Interviewer: A phenylalanine, with its broad aromatic ring, stands among the acidic residues of a helix near the start of our target, an NADH dehydrogenase from Nitrososphaerota. The binder is a nanobody, numbered sequentially along its chain.

The target sequence is: MSTKREDILDVAYFIRDELGYDHAESVAGVDYPDSKEIEIVYHLSSYTDEQKESQILSLATRVPREDIPHPGKDRSRTPTLRDVFYSVEFHERECFEMFGVYFEGHPDNRRLLLPEDWADIPPFRKDFKIKGR

The starting nanobody is: QVQLVESGGGLVQPGGSLRLSCAASGSSISDYYVGWYRQAPGEQRESVASMLTDGSTKYADSVKGRFTISRDNAKNTVALQMNSLKPEDTAVYYCHALYLTESDAKFYWGQGTQVTVSS

In silico complex, binder last:
Amino acid sequence: MSTKREDILDVAYFIRDELGYDHAESVAGVDYPDSKEIEIVYHLSSYTDEQKESQILSLATRVPREDIPHPGKDRSRTPTLRDVFYSVEFHERECFEMFGVYFEGHPDNRRLLLPEDWADIPPFRKDFKIKGR
Amino acid sequence: QVQLVESGGGLVQPGGSLRLSCAASGSSISDYYVGWYRQAPGEQRESVASMLTDGSTKYADSVKGRFTISRDNAKNTVALQMNSLKPEDTAVYYCHALYLTESDAKFYWGQGTQVTVSS
Repeated sequence: MSTKREDILDVAYFIRDELGYDHAESVAGVDYPDSKEIEIVYHLSSYTDEQKESQILSLATRVPREDIPHPGKDRSRTPTLRDVFYSVEFHERECFEMFGVYFEGHPDNRRLLLPEDWADIPPFRKDFKIKGR
Repeated sequence: QVQLVESGGGLVQPGGSLRLSCAASGSSISDYYVGWYRQAPGEQRESVASMLTDGSTKYADSVKGRFTISRDNAKNTVALQMNSLKPEDTAVYYCHALYLTESDAKFYWGQGTQVTVSS
């Protein structure tokens, strides 16, 4: 299922608290250069409800894709779900590094905003590294 | 688009009762997950009661046996009957509605109504 990034935090809390999906198995980024969007997909499960043990709920949102990313300073941003699902902390960091999506409120984002030597690091997207284009 | 307006809050003595009401407009909420959250100053919001689309209910442990959620689809309203109120129940109470499909999630909540339990 998809929701707007302005709603994703409220939807995530509801899914955890009311529907019993209290764990995130993974977070995936999907790059859509043609439509200028990046999709963030959270794969949610339940540790506490045996009837949901094999059931995965996908919660997705889309953010604008910048051709030249400036993480933390551009429109490619969405609220962190780290306070809802503590297990996403590392996965959201990986999406930040690989796709340039900034997770607002994430505890480790500050370390990636270090001085000028960070600004010279290559883009976070695999297509930049693979082709040298 | 759904708009939610809460009412029925106020000041009540410990052990008293209040009935909160939430009027929805813009769309029918019959297919929505509905519920009540509360938030005291300086605290995170807490789910108090919810009702799934099949009518099954959930309650926070702190309110079980004292609070009852109900829905009237013909009037497009949600209610929270609150009995045996305690000072710890003092908070702003928010009605919420969530529409979930395989493709979409849409979350709505109102402006809240103050409940104060004090002697």

What kind of evidence do we have?

Designer: Every structure here is a computed model of the two proteins together, and every binding outcome is a prediction drawn from such models, with nothing measured. Each step edits the incumbent, the best design so far. That is initially the starting nanobody, which the model cannot place on the target with confidence.

Interviewer: The first step is Y33R/L98M. What do you anticipate for binding?

Designer: A predicted decline. Binder Tyr33 in CDR1 trades its ring for a positive charge, and Leu98 in CDR3 becomes a more flexible methionine. Neither version has a dependable pose, so contacts cannot explain the result.

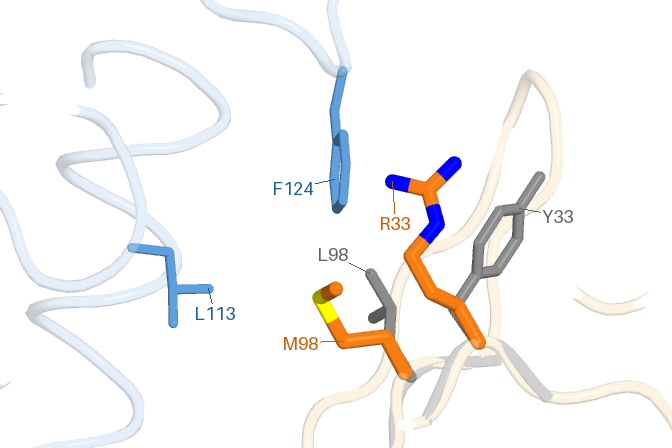
Y33R/L98M near target Leu113 and Phe124, with the old binder laid onto the new pose, old side chains gray, new ones orange and target residues blue. The close-ups each come from a single predicted structure, whose polar contacts are dashed; a bond that most other predictions lack is treated as absent in the text.

Interviewer: Does T101N favour or disfavour binding?

Designer: Neither, according to the prediction. One small polar side chain replaces another in CDR3, and the binder's placement stays uncertain. We keep Thr101.

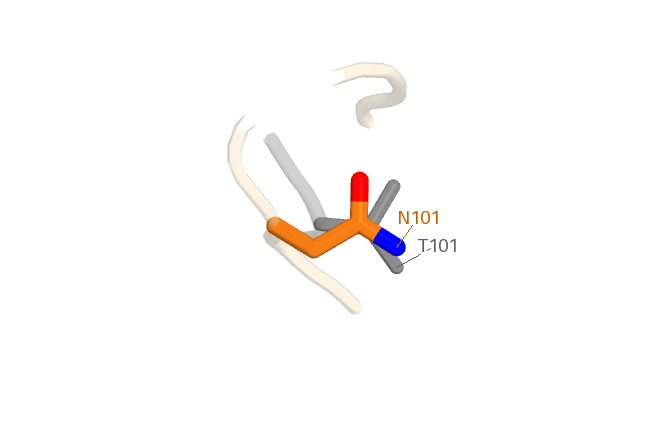
T101N, with no target residue near enough to be drawn.

Interviewer: Is Y33W/K58E/A105I predicted to improve on the incumbent?

Designer: No, it is a step backward. It enlarges the CDR1 ring, reverses a charge in CDR2 and puts a branched side chain into CDR3. With no reliable complex, I cannot single out a cause.

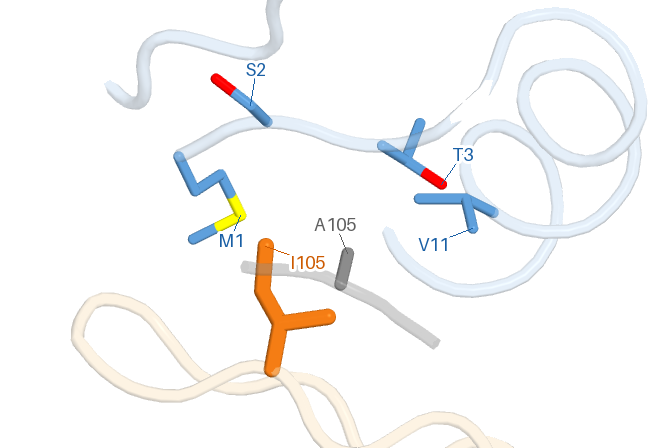
A105I with target Met1, Ser2, Thr3 and Val11.

Interviewer: Is the nanobody a worse binder after L52Y/T101Q?

Designer: Yes, it is expected to bind worse. CDR2 gains a hydroxyl-bearing ring at 52, and CDR3 a longer amide at 101. Asparagine at 101 makes little difference, but that does not clear glutamine, and the pose is still unresolved.

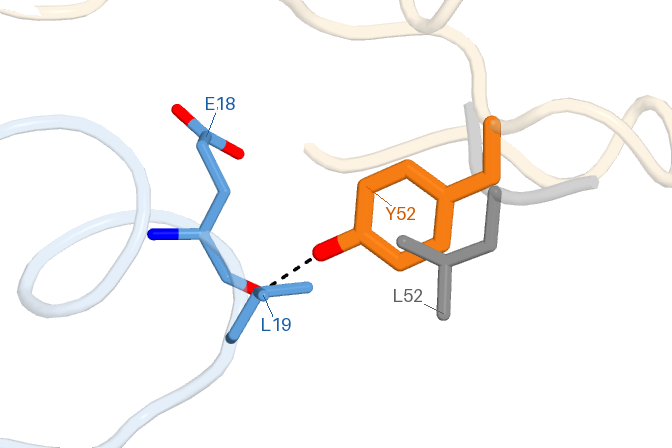
L52Y with target Glu18 and Leu19.

Interviewer: Does S50D make it stick better?

Designer: No, predicted binding gets worse. This lone edit puts a negative charge in CDR2. Repulsion from acidic target residues is conceivable, but there are no trustworthy contacts to confirm it. The starting design remains the incumbent.

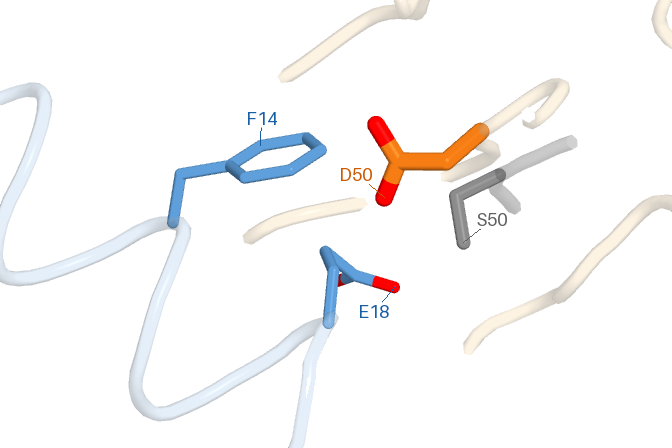
S50D with target Phe14 and Glu18.

Interviewer: What would you expect from F107L?

Designer: An improvement in predicted binding, and the complex now has a well-defined pose. Binder Leu107, in CDR3, rests against target Asp7, Asp10 and Val11, along one face of the helix. I infer that leucine fits this surface better than a larger, rigid ring, although the phenylalanine has no settled contacts to compare. F107L is carried forward.

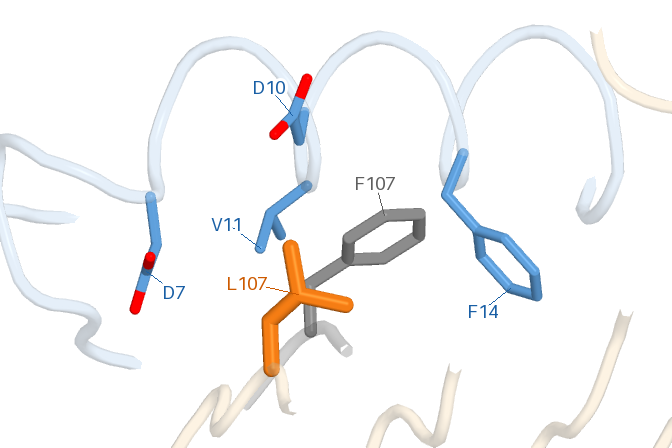
F107L with target Asp7, Asp10, Val11 and Phe14.

Interviewer: How does L98R/L100I bear on binding?

Designer: It strongly disfavours it in the model. In the incumbent's CDR3, Leu98 lies against target Phe14 and Leu100 against target Met1. After the edits, the binder has no convincing placement. Arginine may bring a charge into a nonpolar contact, and isoleucine branches closer to the backbone than leucine does. Either could be responsible.

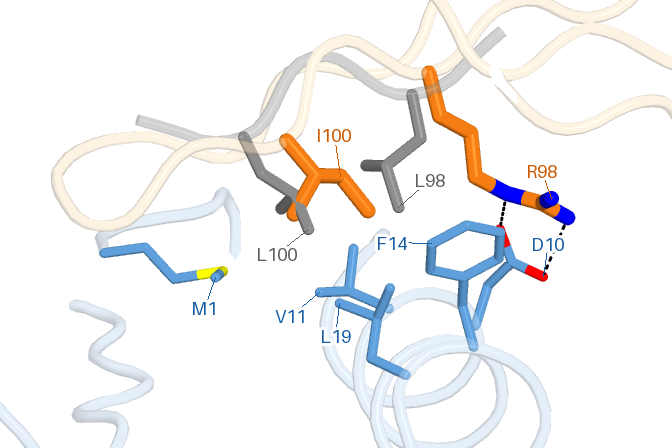
L98R/L100I with target Met1, Asp10, Val11, Phe14 and Leu19.

Interviewer: Would S103T be an advance on the incumbent?

Designer: No, the two are predicted to be roughly equal. Binder Ser103, in CDR3, makes a backbone-to-backbone hydrogen bond with target Ser2, and threonine keeps it. Because that bond uses no side-chain atoms, an extra methyl plausibly matters little. Serine stays.

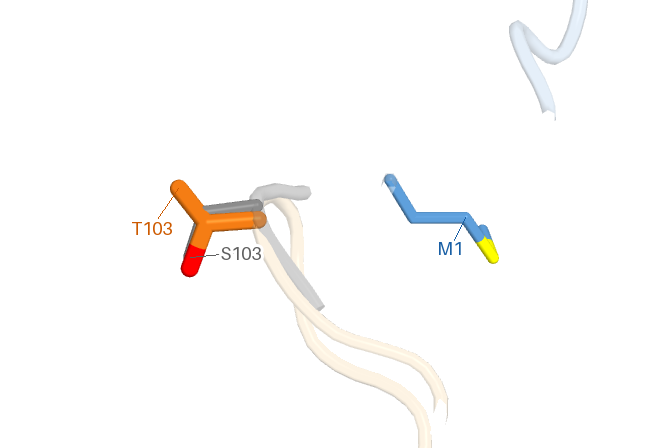
S103T with target Met1.

Interviewer: Does binding suffer with D104N/A105G?

Designer: Yes, the predicted loss is large. In the incumbent's CDR3, Asp104 only grazes target Met1 and Ser2. Ala105 is more involved: it nestles against Met1, pairs its backbone with that of Ser2 and makes a backbone hydrogen bond to Thr3. The variant loses its defined pose. Glycine removes the methyl and may loosen this stretch, though the lost charge at 104 could also count.

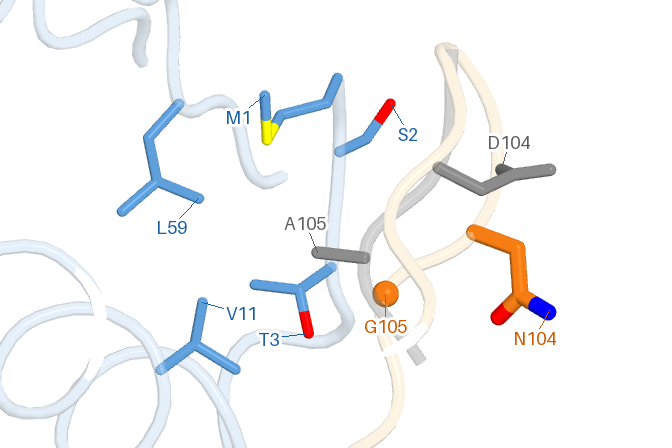
D104N/A105G with target Met1, Ser2, Thr3, Val11 and Leu59.

Interviewer: Does L100V/E102P tighten the grip on the target?

Designer: No, it is computed to weaken it. Binder Leu100 touches target Met1, and Glu102, also in CDR3, forms a main-chain hydrogen bond with that same residue. Valine has less reach, while proline lacks a backbone NH and restricts the loop's shape. The pose becomes uncertain, and either edit might be the reason.

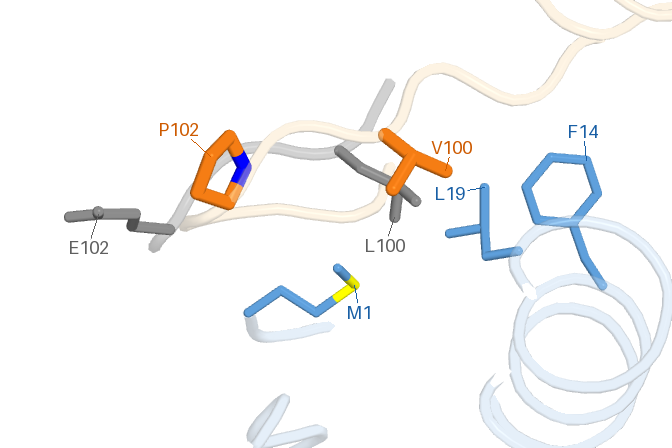
L100V/E102P with target Met1, Phe14 and Leu19.

Interviewer: What outcome do you foresee for Y33E/A105T?

Designer: A steep predicted decline. Binder Tyr33 covers target Phe14 and Leu19, a nonpolar patch that probably suits a carboxylate poorly. Threonine adds a branch at 105, where alanine sits close against the target's N terminus and might leave little room. No reliable pose survives, so the incumbent still carries only F107L.

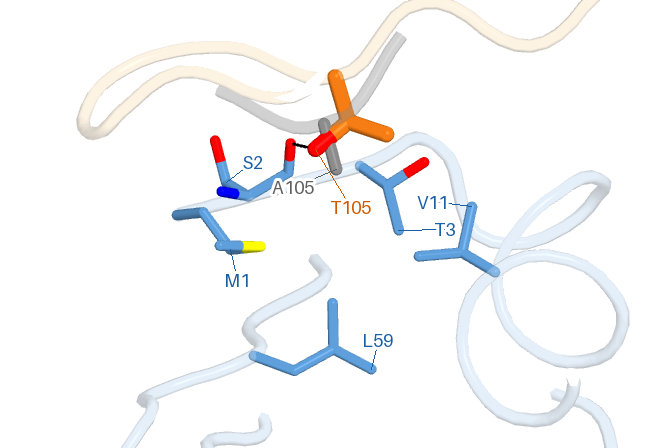
A105T with target Met1, Ser2, Thr3, Val11 and Leu59.

Interviewer: Is L98A/E102D/A105S favourable or unfavourable?

Designer: Favourable, the model predicts, and all three edits are kept. Binder Ala98 still touches target Phe14 despite its smaller size. Asp102 makes a backbone hydrogen bond to target Ser2, where Glu102 bonded to Met1. Ser105 gives up alanine's packing with Met1 but retains the backbone bonds to Ser2 and Thr3, and its hydroxyl adds a bond to the Ser2 backbone.

Interviewer: Does the rest of the interface shift?

Designer: It does. Binder Leu100 now reaches Phe14, Thr101 pairs with the Ser2 backbone in place of Ser103, and framework Tyr37 hydrogen-bonds to target Glu18, while binder Lys58 loses its packing there. Perhaps the smaller residue at 98 lets the loop settle differently, and serine offers a hydroxyl without threonine's branch. No edit can be credited alone.

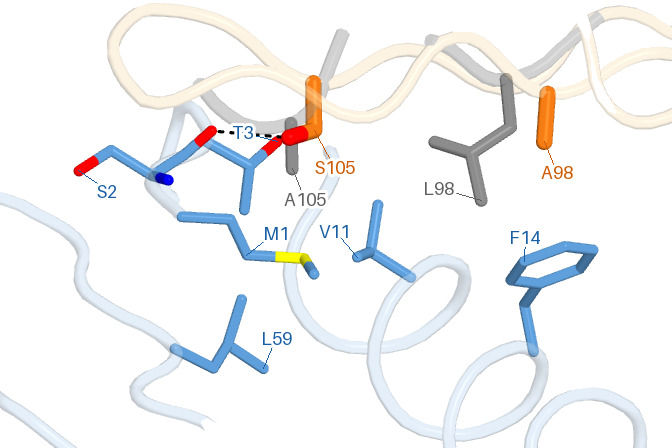
L98A and A105S with target Met1, Ser2, Thr3, Val11, Phe14 and Leu59.

Interviewer: Does Y33H/S103D come out ahead of the incumbent?

Designer: Yes, it is a predicted improvement, and both edits carry forward. Binder His33 keeps tyrosine's contact with target Phe14 but lets go of Leu19, which binder Leu52 now meets. Asp103 merely brushes target Ser2, as serine did. Elsewhere in the binder, Lys58 gains a hydrogen bond to the backbone of target Asp17, Lys106 comes against target Asp7, and Asp104 loses its contact with target Lys4. The smaller ring may let CDR2 approach more closely, though the added charge at 103 could contribute too.

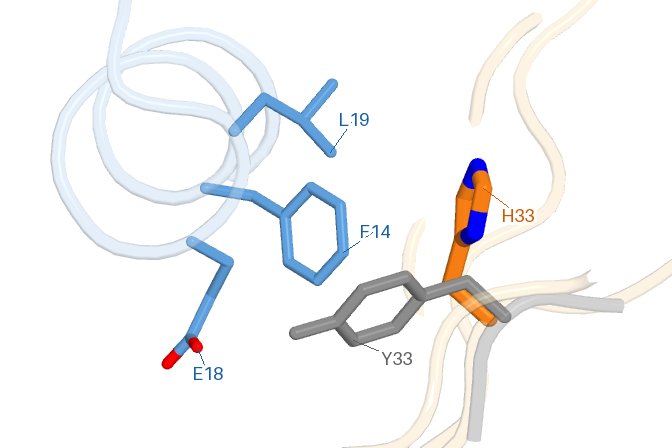
Y33H with target Phe14, Glu18 and Leu19.

Interviewer: Is it a poorer binder after S50H/L52F?

Designer: No, it is expected to bind better, and this becomes the incumbent. In CDR2, Ser50's hydrogen bond to target Glu18 gives way to His50 packing against that residue. Phe52 keeps leucine's contact with target Leu19 and extends to Glu18, while binder Lys58 gains a salt bridge with Glu18. The rings plausibly cradle the glutamate as the lysine meets its charge. That would fit the decline with aspartate at 50. Tyrosine at 52 fared worse, but with another edit and in an earlier design, so I cannot blame its hydroxyl.

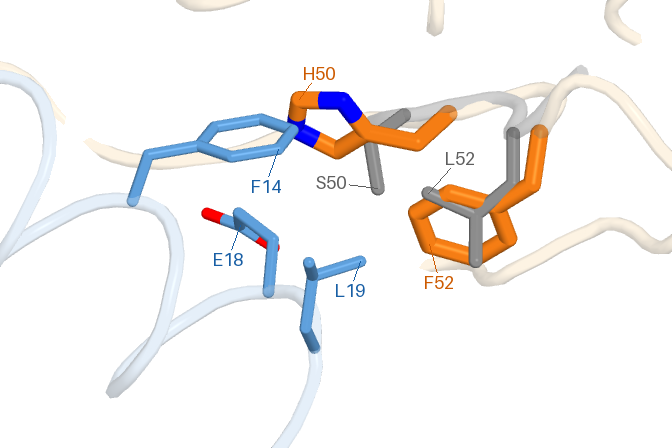
S50H/L52F with target Phe14, Glu18 and Leu19.

Interviewer: Does H33I/F52R/S105Y strengthen binding?

Designer: No, predicted binding is far worse, and the model can no longer place the binder confidently. The edits remove the His33 ring from target Phe14 and swap the Phe52 ring, beside Glu18 and Leu19, for a charged chain. They also put a bulky tyrosine where Ser105 bonds to target Ser2 and Thr3 and by now touches Val11. Crowding at 105 seems likely, but any of the three could do harm.

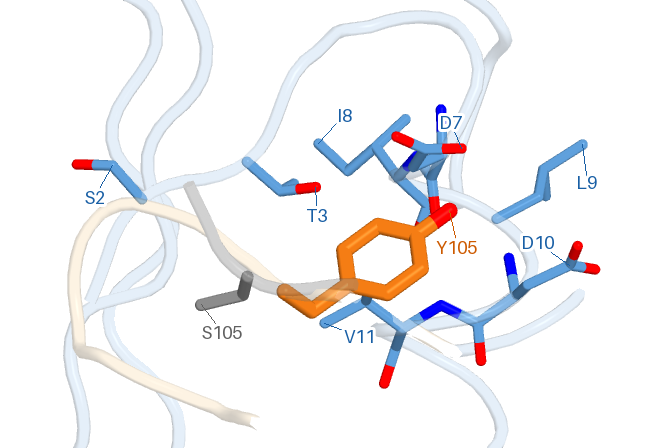
S105Y, with the variant laid onto the earlier design's pose, near target Ser2, Thr3, Asp7 and Val11.

Interviewer: Which design is best overall?

Designer: The one carrying Y33H/S50H/L52F/L98A/E102D/S103D/A105S/F107L. It is predicted to bind far better than the start, with a confidently modelled interface.

Its sequence is: QVQLVESGGGLVQPGGSLRLSCAASGSSISDYHVGWYRQAPGEQRESVAHMFTDGSTKYADSVKGRFTISRDNAKNTVALQMNSLKPEDTAVYYCHAAYLTDDDSKLYWGQGTQVTVSS

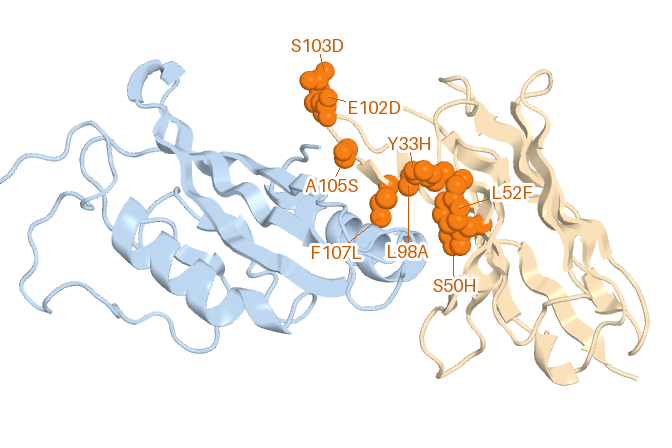
The whole final complex, with the target pale blue, the binder pale orange and side chains that differ from the start as orange spheres.

Interviewer: So what does this target want from a binder?

Designer: The predictions favour uncharged packing around target Phe14, supplied by binder His33, His96, Ala98, Leu100 and Leu107. Leucine at 107, which also meets Asp10 and Val11, is the only gain traced to a single edit.

At target Glu18 and Leu19, they favour rings at binder 50 and 52, together with polar partners for the glutamate: hydrogen bonds from framework Tyr37 and Ser47, and a salt bridge from Lys58. At the target's N terminus, they favour a CDR3 backbone able to hydrogen-bond through 101, 102 and 105, with a small residue, preferably serine, at 105. Position 103 looks tolerant. Binder Asp104 touches target Lys4 again in this design but lies near the like charge of Asp7, a possible weak point.

The predictions argue against aspartate at 50 and phenylalanine at 107. More tentatively, since these edits come in combinations, avoid fully charged side chains at 33, 52 and 98, early branching at 100, proline at 102, and glycine, branching or bulk at 105.